User: The target is the Nudix hydrolase domain of Escherichia coli NudC, an NAD-capped RNA hydrolase: PQIAPCIIVAIRRDDSILLAQHTRHRNGVHTVLAGFVEVGETLEQAVAREVMEESGIKVKNLRYVTSQPWPFPQSLMTAFMAEYDSGDIVIDPKELLEANWYRYDDLPLLPPPGTVARRLIEDT

The starting binder is a nanobody, numbered sequentially along its chain: EVQLVESGGGLVQPGRSLTLSCAASGFSYYFDSMGWYRQAPGKQRELVAAIAGKRLIYADSVKGRFTISRDNAKNSIYLQMNSLRPEDTALYYCAAGTMVLERPYWGQGTQVTVSS

What is the site like?

Advisor: Every structure and binding effect here is computed, not measured. The binder's CDR3 loop sets Met99 in a pocket lined by target Cys6, Ala34, Gly35, Phe36, Trp70 and Met77. CDR1 lies by target Arg24 and Glu95, while CDR2 and the framework cover target Phe72 and Pro73.

User: Is tryptophan in place of Met99 predicted to strengthen or weaken binding?

Advisor: Neither; predicted binding stays about the same. The larger ring touches nothing new in the pocket and loses target Trp70. The start remains the best design so far, and only improvements are carried forward.

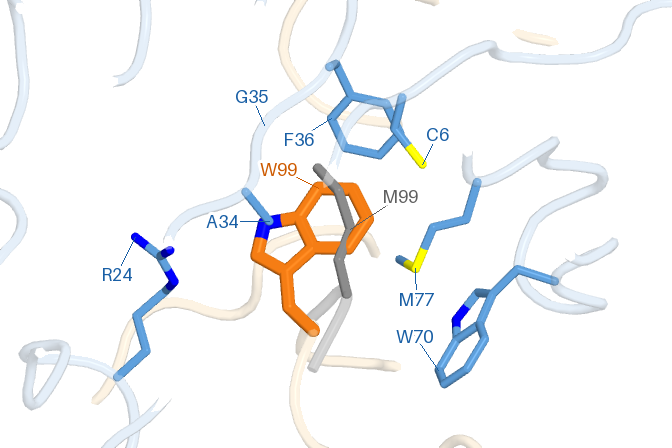
Tryptophan (orange) in place of Met99 (gray), with target residues including Cys6, Phe36 and Trp70 in blue. Throughout, dashed lines are the polar contacts of just the one model drawn; only those that persist from model to model count as bonds in the text.

User: Are lysine in place of Gly53, threonine in place of Leu56 and aspartate in place of Leu101 favourable together?

Advisor: No, they are predicted to be unfavourable. The original residues only graze the target, and the variant has no reliable pose, so contacts cannot explain the loss.

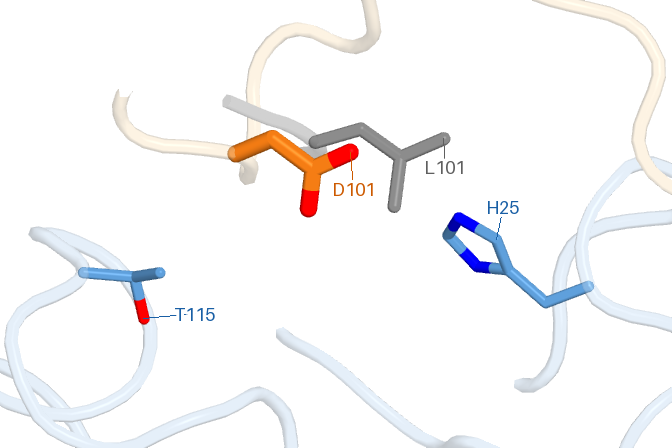
Aspartate in place of Leu101, with target His25 and Thr115.

User: Do isoleucine in place of Ser33, glutamate in place of Gly53 and phenylalanine in place of Lys54 gain affinity?

Advisor: No, predicted affinity falls. Ser33 sat against target Phe36 and Phe72, and Lys54 paired with target Glu38. The new pose is uncertain, but removing a positive charge and adding a negative one near that glutamate may hurt.

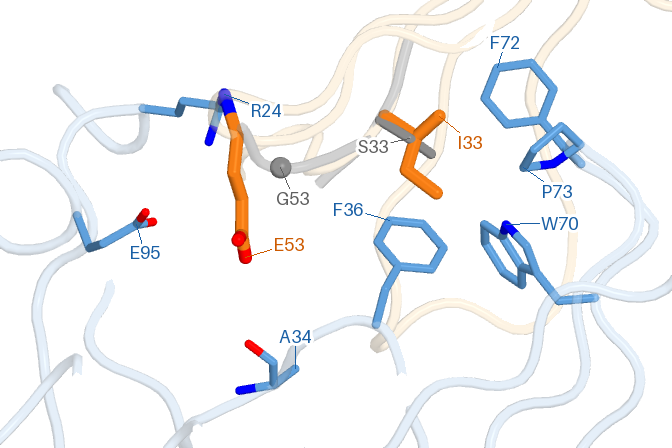
Glutamate in place of Gly53 and isoleucine in place of Ser33, old binder overlaid on the new pose, with target Phe36 and Phe72.

User: How would the binder fare with glutamine in place of Tyr30, arginine in place of Lys54, and tyrosine in place of both Ala96 and Met99?

Advisor: It is predicted to be on par with the start. The pose shifts, and Tyr99 hydrogen-bonds to target His22 and the Val32 backbone but leaves Cys6 and Phe36. Arg54 preserves the salt bridge to target Glu38. Gains and losses may cancel.

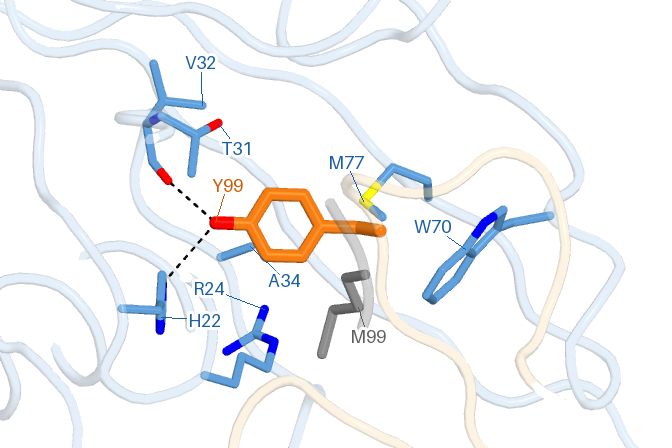
Tyrosine in place of Met99, with target His22, Val32 and Trp70.

User: Tell me whether arginine in place of Tyr30, isoleucine in place of Met99 and methionine in place of Pro104 affect binding.

Advisor: Predicted binding improves, making this the best design so far. Position 30 trades contact with target Arg24 and Lys94 for a salt bridge to Glu95. Ile99 stays in the pocket, and Met104 retains contact with target Phe72. Charge pairing plausibly helps, though no mutation is tested alone.

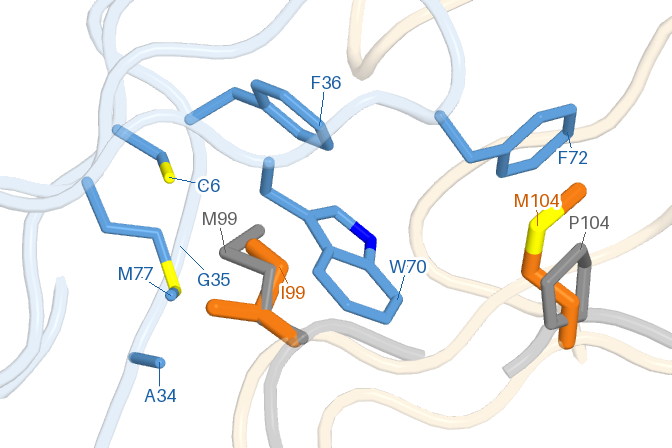
Isoleucine in place of Met99 and methionine in place of Pro104, with target Phe36 and Phe72.

User: Do glutamate in place of Ala52, aspartate in place of Thr98, tryptophan in place of Ile99 and valine in place of Leu101 strengthen or weaken binding?

Advisor: They are predicted to weaken it, although Asp98 gains a salt bridge to target Arg24. Glu52 brings charge against nonpolar target Phe36 and Pro73, a cost its new hydrogen bonds may not repay.

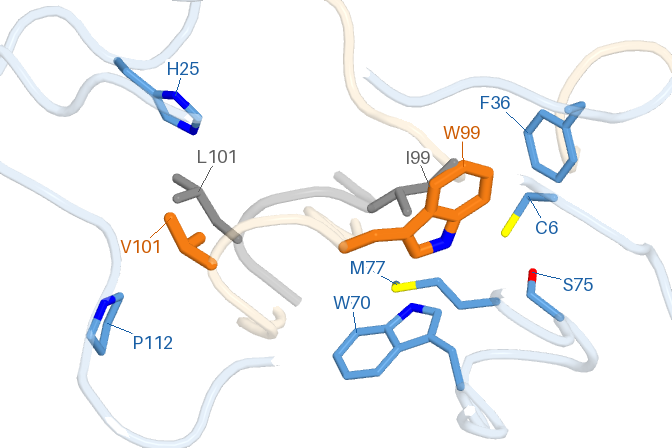
Tryptophan in place of Ile99 and valine in place of Leu101, with target Trp70 and Pro112.

User: Is phenylalanine in place of Gly53 favourable?

Advisor: No, it is predicted to be highly unfavourable. This CDR2 glycine only brushes target Phe36, and the variant has no dependable pose. The loop may need glycine's flexibility or lack room for a ring.

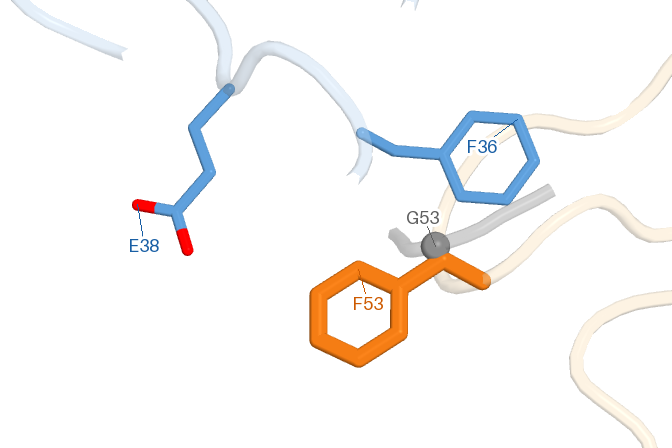
Phenylalanine in place of Gly53, with target Phe36 and Glu38.

User: Does affinity rise with asparagine in place of both Lys54 and Val100, and leucine in place of Glu102?

Advisor: No, computed affinity drops. Both asparagines form hydrogen bonds, but the salt bridge to target Glu38 disappears. Leucine also cannot make Glu102's hydrogen bonds to target Gln68 and the Val116 backbone, which may contribute.

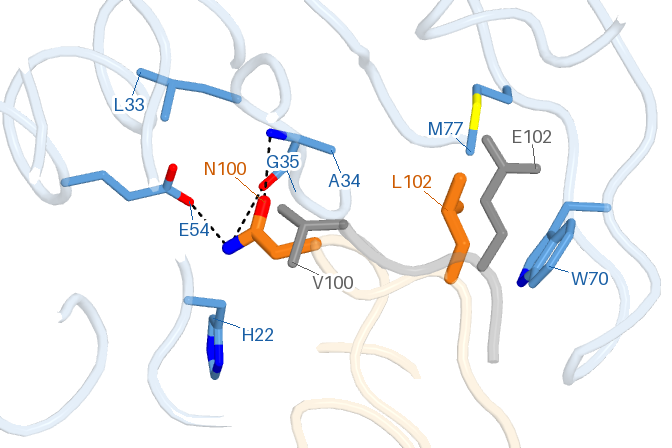
Asparagine in place of Val100 and leucine in place of Glu102, old binder overlaid on the new pose, with target Ala34, Glu54 and Trp70.

User: How would serine in place of Asp32 fare?

Advisor: It is expected to match the best design so far, so it is not kept. The smaller CDR1 residue largely lets go of target Phe36, while binder Arg30 gains a salt bridge to target Glu50, perhaps compensating.

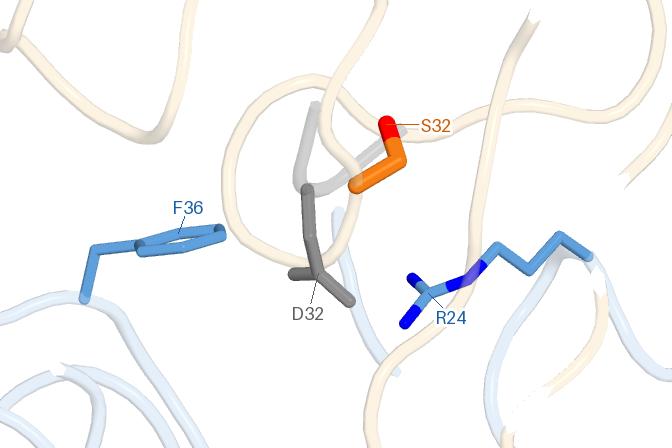
Serine in place of Asp32, with target Arg24 and Phe36.

User: Tell me whether leucine in place of Tyr29, methionine in place of Ser33, threonine in place of Ile57 and tryptophan in place of Ile99 affect binding.

Advisor: Predicted binding weakens greatly. Trp99 reaches nothing beyond isoleucine's partners, Thr57 loses target Pro73, and binder Arg30 loses its salt bridge to target Glu95. Met33 adds bulk near target Phe72 and may unsettle the fit.

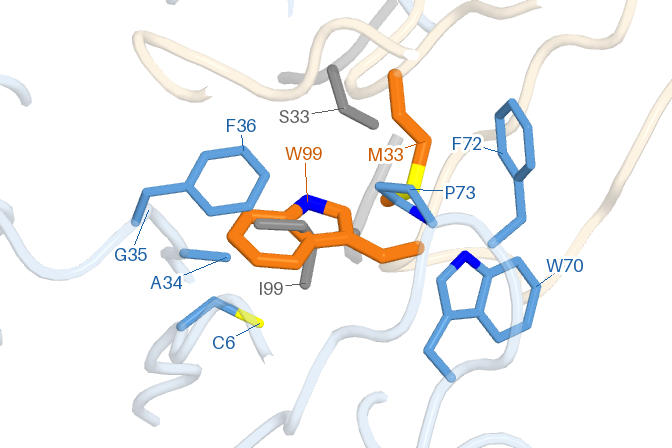
Tryptophan in place of Ile99 and methionine in place of Ser33, with target Phe36, Trp70 and Phe72.

User: Do tyrosine in place of Ala50, isoleucine in place of Leu101 and lysine in place of Arg103 strengthen or weaken binding?

Advisor: They are predicted to weaken it. Tyr50 extends from target Pro73 to Phe72, which loses contact with binder Ser33 and Tyr37. The ring may be displacing its neighbours.

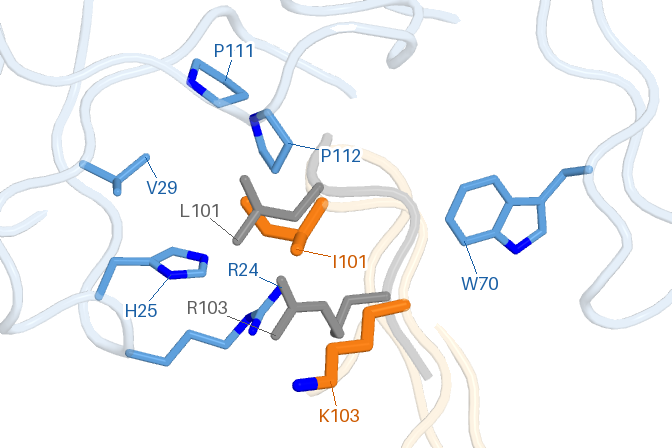
Isoleucine in place of Leu101 and lysine in place of Arg103, with target Arg24, His25 and Trp70.

User: Are serine in place of Asp32, glycine in place of Ser33, leucine in place of Ala52 and glutamate in place of Leu101 favourable?

Advisor: Yes, the prediction is favourable, and this becomes the best design so far. Where Leu101 simply rested on target His25, glutamate hydrogen-bonds to it and pairs with target Arg24. Leu52 offers more nonpolar surface to target Phe36 and Pro73, with Gly33 perhaps making room. Ser32 was neutral alone, so the gain probably involves the others.

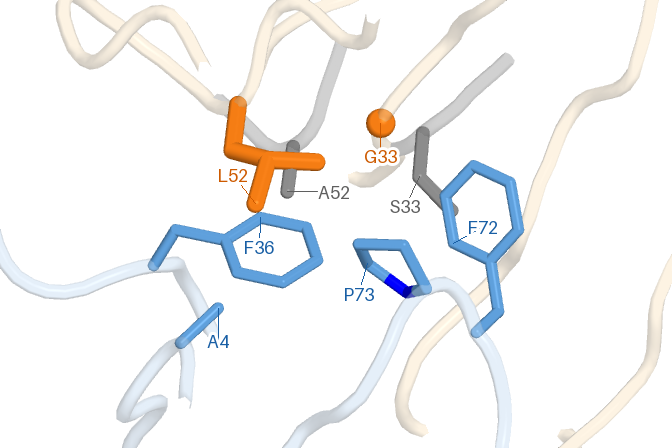
Leucine in place of Ala52 and glycine in place of Ser33, with target Phe36, Phe72 and Pro73.

User: Does affinity rise with isoleucine in place of both Phe31 and Val100, leucine in place of Ile99 and serine in place of Glu102?

Advisor: No, predicted affinity is about unchanged. Leu99 adds target Trp70 and Met77, but Ile31 gives up phenylalanine's packing. Ser102 keeps the hydrogen bond to target Gln68 while losing that to Val116.

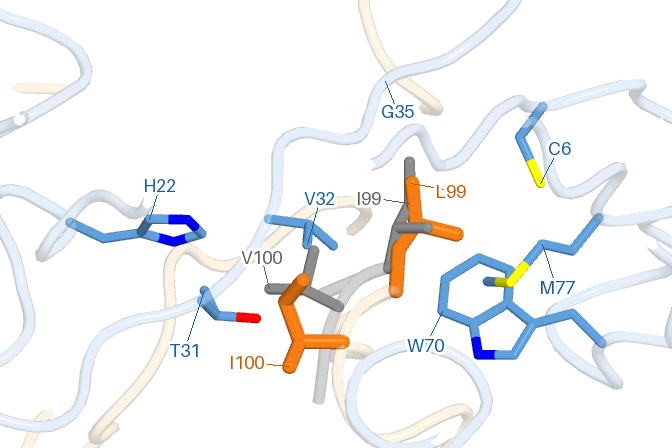
Leucine in place of Ile99 and isoleucine in place of Val100, with target Thr31, Trp70 and Met77.

User: How would the binder fare with tyrosine in place of Gly33, glutamate in place of Tyr58, threonine in place of Glu101 and methionine in place of Glu102?

Advisor: It is predicted to fare far worse, with no trustworthy pose. Possible causes are crowding at position 33 and losing the CDR3 glutamates' polar links to target Arg24 and Gln68.

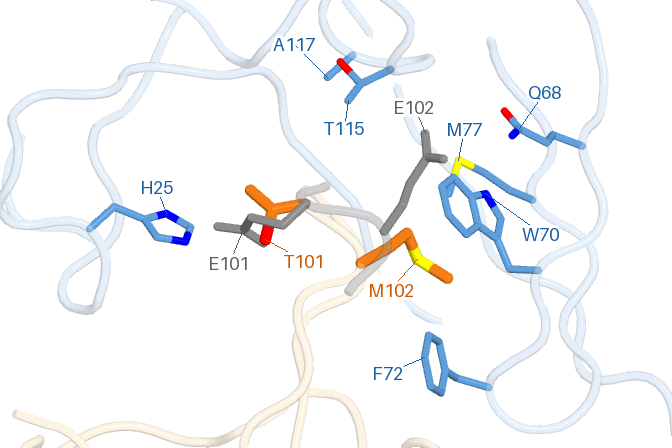
Methionine in place of Glu102 and threonine in place of Glu101, with target His25 and Gln68.

User: Tell me whether alanine in place of Ser28, arginine in place of Phe31, glutamine in place of Tyr58 and tyrosine in place of Ile99 affect binding.

Advisor: They don't appear to in the predictions. Arg31 forms salt bridges to target Glu50, Glu53, Glu54 and Glu95, and Tyr99 hydrogen-bonds to target Ser75. The cost of stripping water from these groups may offset the gains.

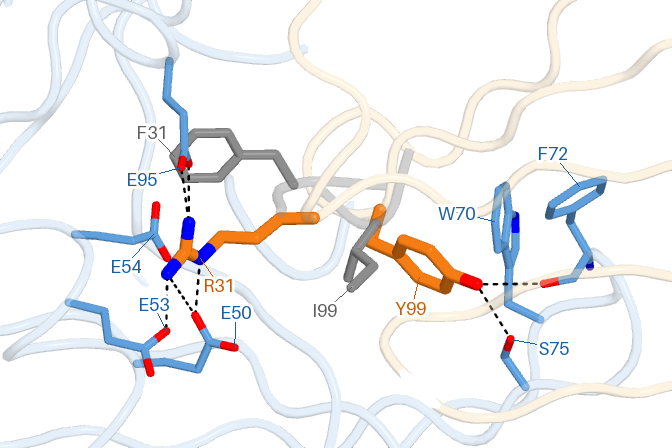
Tyrosine in place of Ile99 and arginine in place of Phe31, with target Glu50, Glu54 and Ser75.

User: Does isoleucine in place of Phe31, alone, strengthen or weaken binding?

Advisor: It is predicted to strengthen it and is carried forward. Phe31 lay against target His22, Glu54, Glu95 and Leu96, whereas Ile31 makes no lasting contact. Binder Arg30 now reaches target His22 and the Ala34 backbone, so removing the ring may let it settle in. In the earlier trial containing Ile31, accompanying mutations may have masked this benefit.

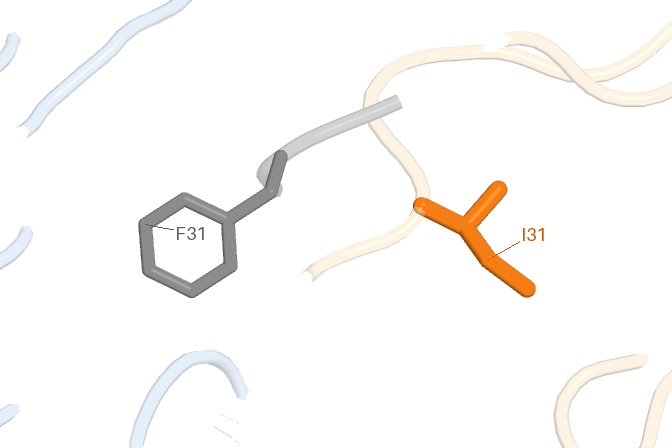
Isoleucine in place of Phe31, old binder overlaid on the new pose.

User: Is phenylalanine in place of Tyr29 a gain-of-affinity mutation?

Advisor: No, it reduces predicted affinity. Without its hydroxyl, the ring leaves target Val29, Thr31 and Pro111, and binder Arg30 loses its salt bridge to target Glu54. Tyrosine may help hold CDR1 in position.

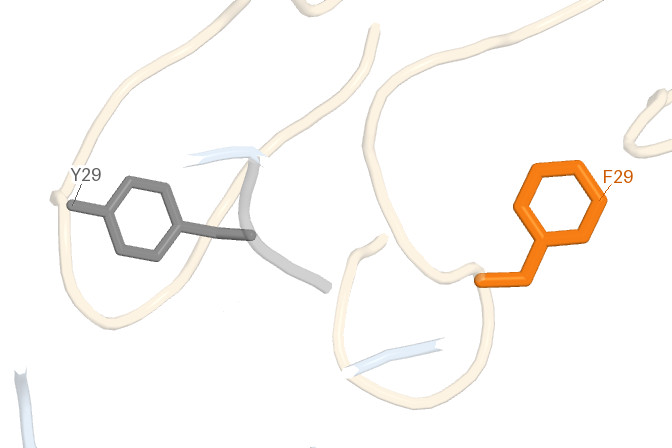
Phenylalanine in place of Tyr29, old binder overlaid on the new pose.

User: Which design ranks highest overall?

Advisor: The one carrying Arg30, Ile31, Ser32, Gly33, Leu52, Ile99, Glu101 and Met104. It has a confidently modelled interface and is predicted to bind far better than the start: EVQLVESGGGLVQPGRSLTLSCAASGFSYRISGMGWYRQAPGKQRELVAAILGKRLIYADSVKGRFTISRDNAKNSIYLQMNSLRPEDTALYYCAAGTIVEERMYWGQGTQVTVSS

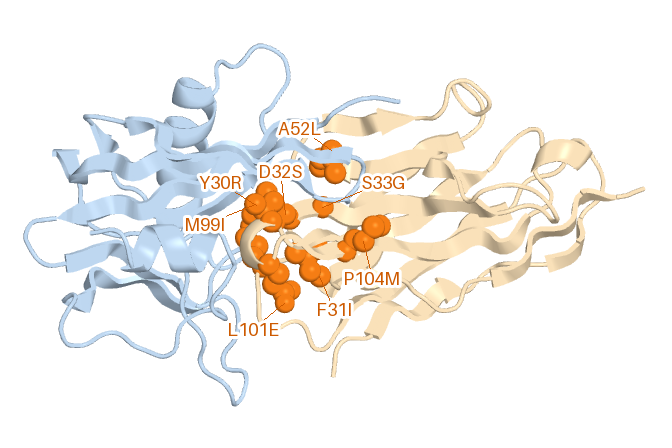
The final complex, target pale blue and binder pale orange, with side chains that differ from the start as orange spheres.

User: What does this target want from a binder?

Advisor: The predictions favor a nonpolar core: binder Ile99 in the pocket, Leu52 against target Phe36 and Pro73, and binder Tyr37 and Met104 around target Phe72. Beside it, they favor binder Arg30 among target Glu50, Glu54 and Glu95, flanked in CDR1 by Tyr29 and Ile31, and binder Glu102 hydrogen-bonded to the target's Val116 backbone. Several of these residues arrived in groups, so their individual worth is inferred.

The predictions disfavor phenylalanine at binder positions 29 and 53. Less certainly, combined mutations argue against bulk at 33 or 50, charge at 52 and nonpolar residues at 102, and no variant with an aromatic residue at 99 comes out ahead.